The binder covers a mixed surface on an SCP domain-containing protein from Hymenobacter: an exposed strand, the helices beside it, and a loop bearing a phenylalanine. A helix of the 70-residue minibinder lies against the target's helices, while a binder strand pairs with the target's strand. Nothing here comes from a binding measurement, and every structure and outcome is predicted.

Target sequence: MLKSLLLIGVLLFAVDAYSQRPSPAFKPACDLKRLNEEYAKLLYAKRRLVNPKAKLVVFDVAMLSNATLHNKAMDERDKLYHSDQAKSVELIGMSTEFINLQRDPKRIAEHIWTIFNSSFKGHCEAQEDGERYRIAISCSQKYFVVRMQPIPVMYGY

Starting binder: MTFNDKTPVTYATKLAALEELARLREIRRANGSLTPAQKAERRAALRFLRQRAGFHYDYKGPDQEGSDDD

Each trial mutates the working design, the best binder so far. Residues numbered up to 70 below are the binder's, and those from 80 upward are the target's.

Binder R29, in the first helix, forms salt bridges with target E125 and E128. If the binder carried R29→E, would its predicted binding get stronger? No, it would weaken instead. The complex can no longer be modelled reliably. The likely cause is that attraction turns into repulsion, especially as binder E26 already sits near target E128.

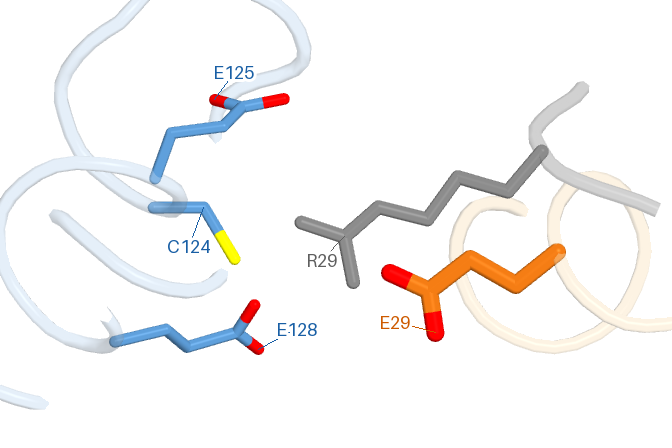
R29→E beside target C124, E125 and E128, with the old side chain gray, the new one orange and target residues blue. Throughout, dashed lines are the polar contacts of just the one model drawn; some don't hold up in repeat predictions, and the text doesn't count them.

What's the predicted verdict on L46→N, at a second-helix position with no lasting target contact? Indifferent: no real change. Asparagine also stays clear of the target, which probably explains the tolerance. Elsewhere, the R29 salt bridge to target E125 and the Y57 hydrogen bond to target S118 drop out at no evident cost.

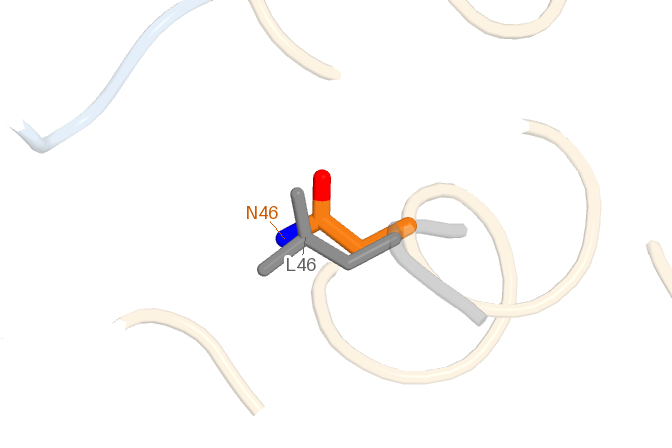
L46→N, with no target residue near enough to draw.

On the binder's strand, D58 lies against target H82 and I92, makes backbone hydrogen bonds to I92 and H123, and forms a salt bridge with K121. How much change in binding is expected from D58→E? Essentially none. The pose shifts, however: E58 pairs backbone to backbone with target M94, and binder H56 moves from M94 to T96. The strand seems to slide along its partner, replacing the backbone bonds it gives up.

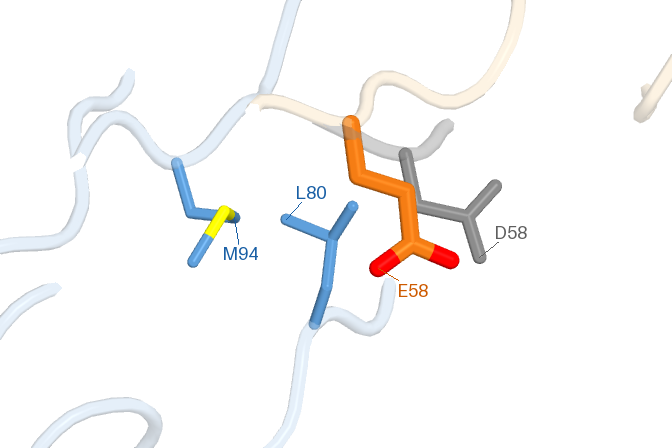
D58→E near target L80 and M94, with the old binder laid onto the new pose.

Loop residue Q64 has no persistent hold on the target. Would Q64→D strengthen the modelled binding? No, it would stay about the same. D64 gains a salt bridge with target K121, while binder L18 and Y57 lose their contacts with target S118. The changes may cancel, or a charge pair on an exposed loop may simply be worth little.

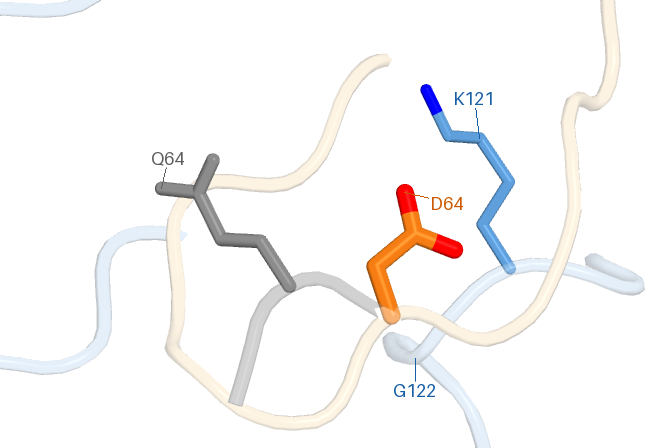
Q64→D near target K121 and G122.

First-helix L21 touches target S118, loop residue F55 rests on S95, E97 and H111, and D58 pairs with I92. What's the computed verdict on L21→I/F55→H/D58→E? Unfavorable: weaker binding. No dependable pose emerges. Since D58→E alone is neutral, suspicion falls on the other mutations or on the combination, but this trial cannot separate them.

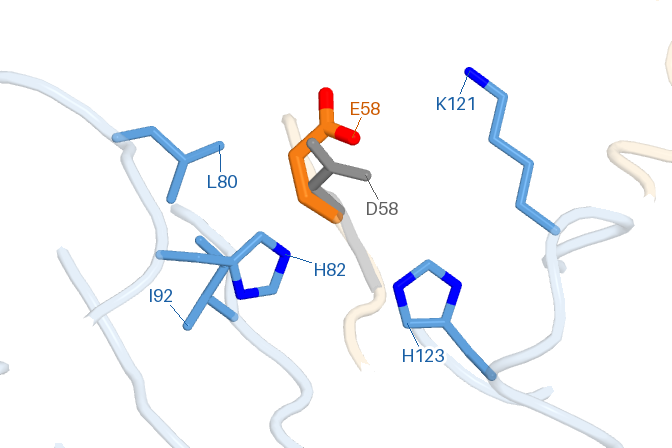
D58→E, from the combined variant, near target L80, H82, I92, K121 and H123.

What is the predicted effect of L21→H alone, replacing the leucine against target S118? Decline. The binder's placement again becomes uncertain. A rigid, polar ring may fit poorly where the helix meets this target loop, though there are no trustworthy contacts to confirm it.

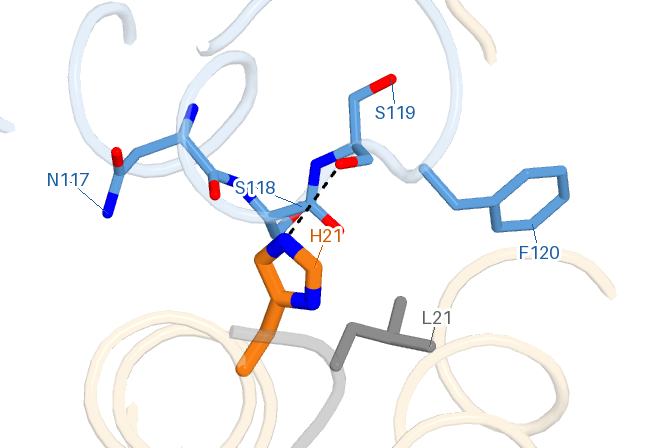
L21→H beside target N117, S118, S119 and F120.

F55, just ahead of the binder's strand, spans target S95, E97 and H111. With F55→I, would predicted binding get stronger? Yes, it would. I55 keeps S95 and reaches target I115, binder G54 gains backbone pairing with T96, and Y57 meets F116. A compact, branched side chain probably lets this segment settle closer and extend the strand pairing. F55→I joins the working design.

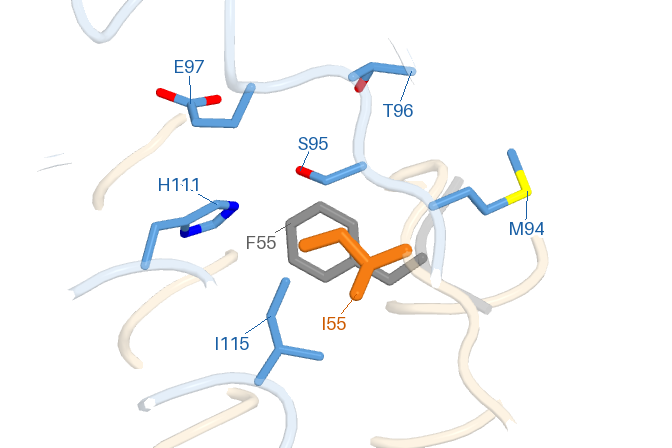
F55→I among target M94, S95, T96, E97, H111 and I115.

What's the modelled verdict on L18→Y, where the first helix presses against target T114, I115 and S118? Strongly unfavorable: much weaker binding. Tyrosine touches the same residues, while I55 loses target S95 and K14 gains contact with E97. These small shifts hardly explain so large a drop, but the bulky ring may crowd the meeting of the helices.

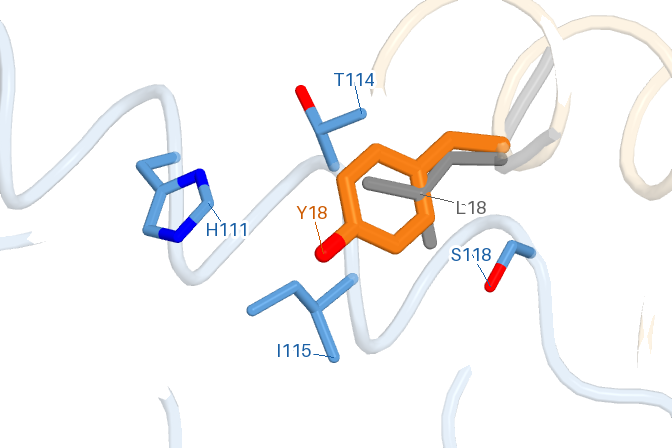
L18→Y against target H111, T114, I115 and S118.

From the second helix, R42 leans on target F120. Which word describes the expected binding consequence of R42→K? Improvement. Lysine touches the same ring and keeps the positive charge, so the contacts offer no clear explanation. Its slimmer end may fit more easily among the binder side chains around F120. R42→K is carried forward.

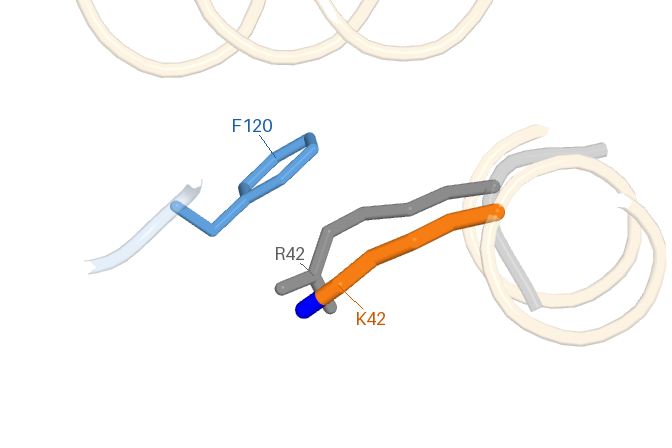
R42→K next to target F120.

In the working design, D58 still touches target H82 and I92 and bonds through its backbone to I92 and H123. Would D58→S make the computed binding stronger? No, it would stay about level. Serine preserves those contacts and adds a hydrogen bond to H82, while Y57 loses touch with H123. As with glutamate, backbone pairing appears to matter more than the side chain. The working design keeps D58.

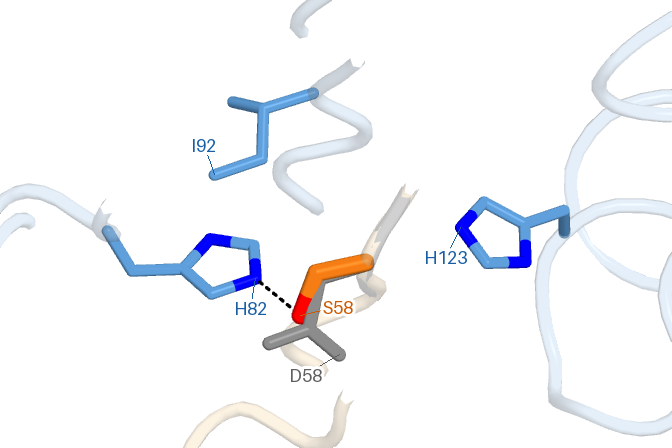
D58→S with target H82, I92 and H123.

L21 now touches both target S118 and F120. What's the predicted verdict on L21→A? Indifferent: little changes. Alanine retains S118 and gives up F120. Taken with the histidine result, this suggests that the position can spare bulk more easily than it can accept a polar ring.

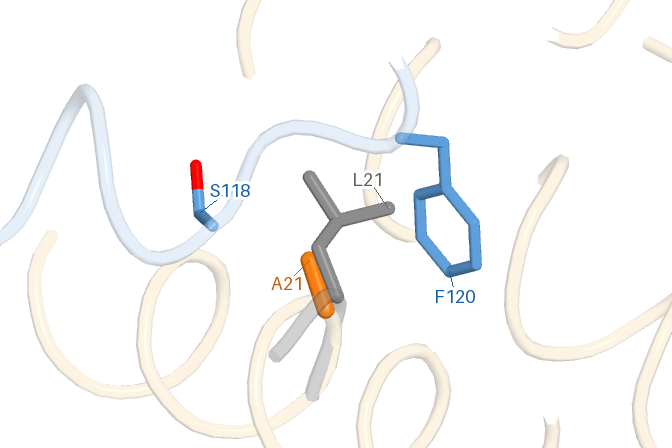
L21→A near target S118 and F120.

One helical turn along, L24 also rests on target F120. What does L24→A do to modelled binding? Weakens. Alanine still reaches the ring, but presumably covers less of it, or gives less support to neighboring binder side chains.

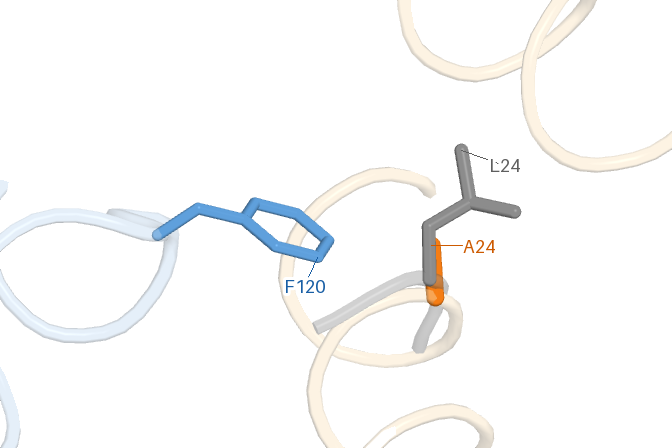
L24→A beside target F120.

First-helix R25 hydrogen-bonds to the backbone of target N117 and lies along F120 and C124. If the binder carried R25→Q, would its predicted binding get stronger? No, it would weaken sharply. Glutamine keeps F120 but bonds to the backbone of S119 instead, losing N117 and C124. Binder Y57 also loses its bond to S118, while Y59 picks up K121. Arginine's reach and charge probably anchor the helix in a way that a shorter, neutral amide cannot.

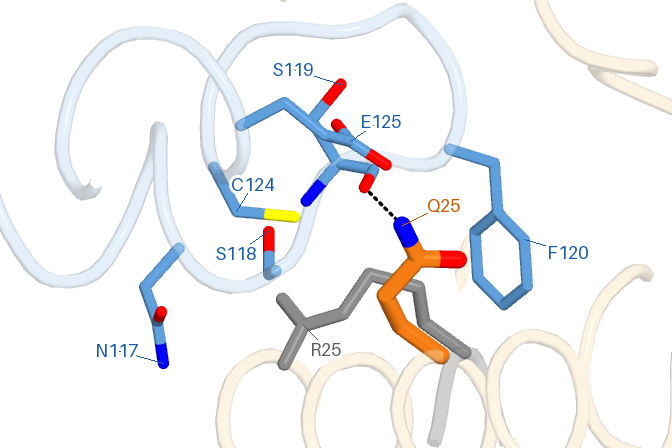
R25→Q among target N117, S118, S119, F120, C124 and E125.

What's the computed verdict on R25→T, replacing that same link to target N117, F120 and C124? Very unfavorable: far weaker binding. This time the model finds no convincing arrangement. Threonine is shorter still and less suited to a helix, so both replacements point to a need for arginine's long, charged side chain.

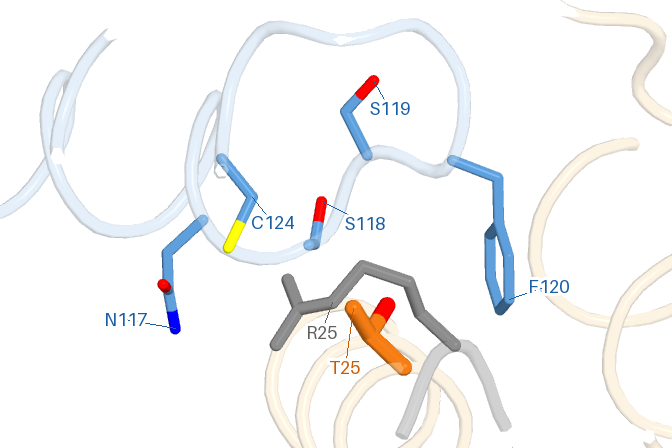
R25→T near target N117, S118, S119, F120 and C124.

Along the binder's strand, Y57 touches target I115, F116, S119 and H123 and hydrogen-bonds to S118. D58 pairs with I92, and Y59 lies against V89, L91, G122 and H123, with backbone bonds to H82 and H123. What is the predicted consequence of Y57→I/D58→S/Y59→I? A large improvement.

I57 sits against target G93, F116 and H123, S58 adds its hydrogen bond to H82, and I59 keeps the old contacts apart from G122. Elsewhere, binder Y11 gains H111 and P62 gains K87 and S88, while L24 leaves F120 and A53 loses a backbone bond to T96. Isoleucine favors strand geometry and may fit this largely nonpolar groove better than tyrosine. D58→S alone is neutral, which hints at the isoleucines, but neither is tested separately. All three mutations enter the working design.

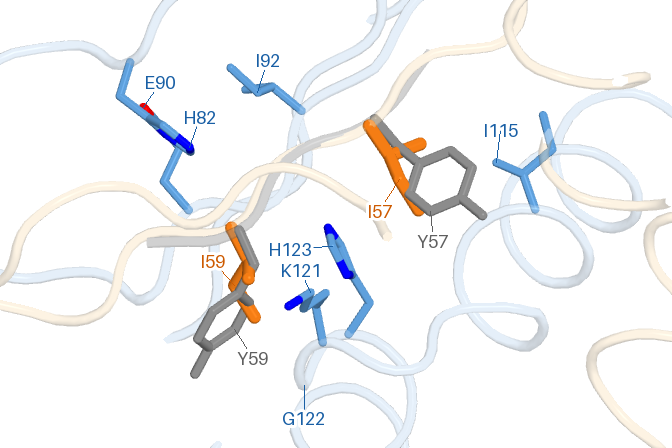
Y57→I and Y59→I near target H82, E90, I92, I115, K121, G122 and H123.

Just past the strand, P62 rests on target K87, S88 and V89. Would P62→K strengthen the expected binding? No, it would remain much the same. Lysine only grazes target V89, E125 and A126, so the proline's contacts at this edge seem dispensable.

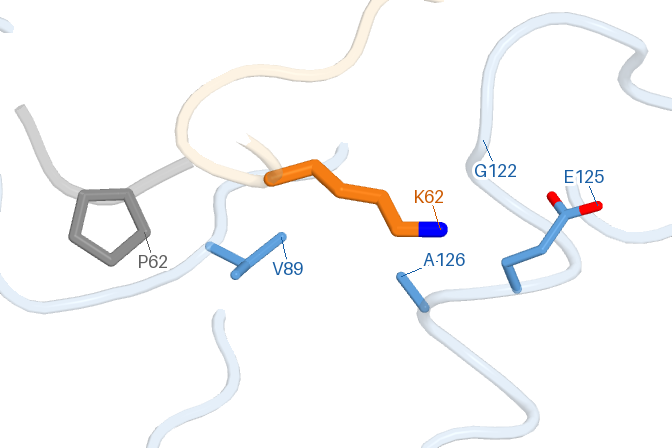
P62→K near target V89, G122, E125 and A126, with the old binder laid onto the new pose.

Early in the first helix, Y11 touches target L101 and H111. What's the modelled verdict on Y11→M? Indifferent: no appreciable change. Methionine settles against target E97 instead, suggesting that this end of the interface accepts more than one arrangement. Y11 stays.

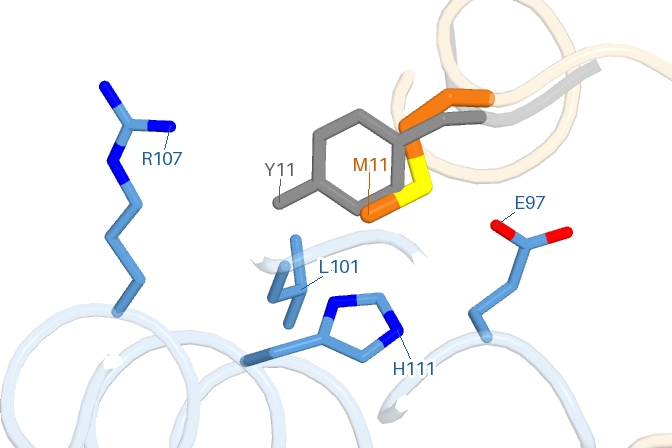
Y11→M near target E97, L101, R107 and H111.

The best design overall carries R42→K/F55→I/Y57→I/D58→S/Y59→I. It is predicted to bind far better than the starting binder, and its interface is modelled with confidence.

Final binder: MTFNDKTPVTYATKLAALEELARLREIRRANGSLTPAQKAEKRAALRFLRQRAGIHISIKGPDQEGSDDD

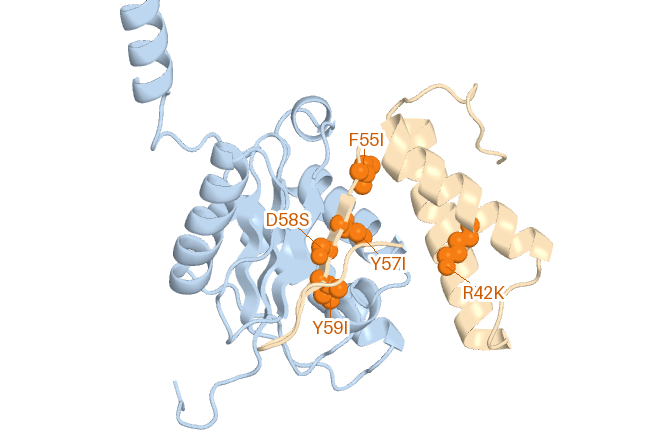
The final complex, with the target pale blue, the binder pale orange and the side chains that differ from the start as orange spheres.

For this target, the predictions favor a binder strand that pairs through its backbone with target E90, I92 and M94. Branched, nonpolar side chains suit this segment: isoleucine at binder position 55 against target I115, and, as part of a combined change, at 57 and 59 against F116, L91 and H123. Position 58 accepts aspartate or serine, while glutamate shifts the pairing.

On the first helix, the predictions favor leucine at 18 against target T114 and I115, arginine at 25 reaching the N117 backbone, and a positive charge at 29 facing E125 and E128. Around target F120, lysine is preferred to arginine at 42, and leucine to alanine at 24, although L24 no longer touches the ring in the final model. Position 21 can be small, and the substitutions tried at 11, 46, 62 and 64 make little difference. The choices to avoid, on these predictions, are a bulky aromatic at 18, histidine at 21, a shorter neutral side chain at 25 and a negative charge at 29.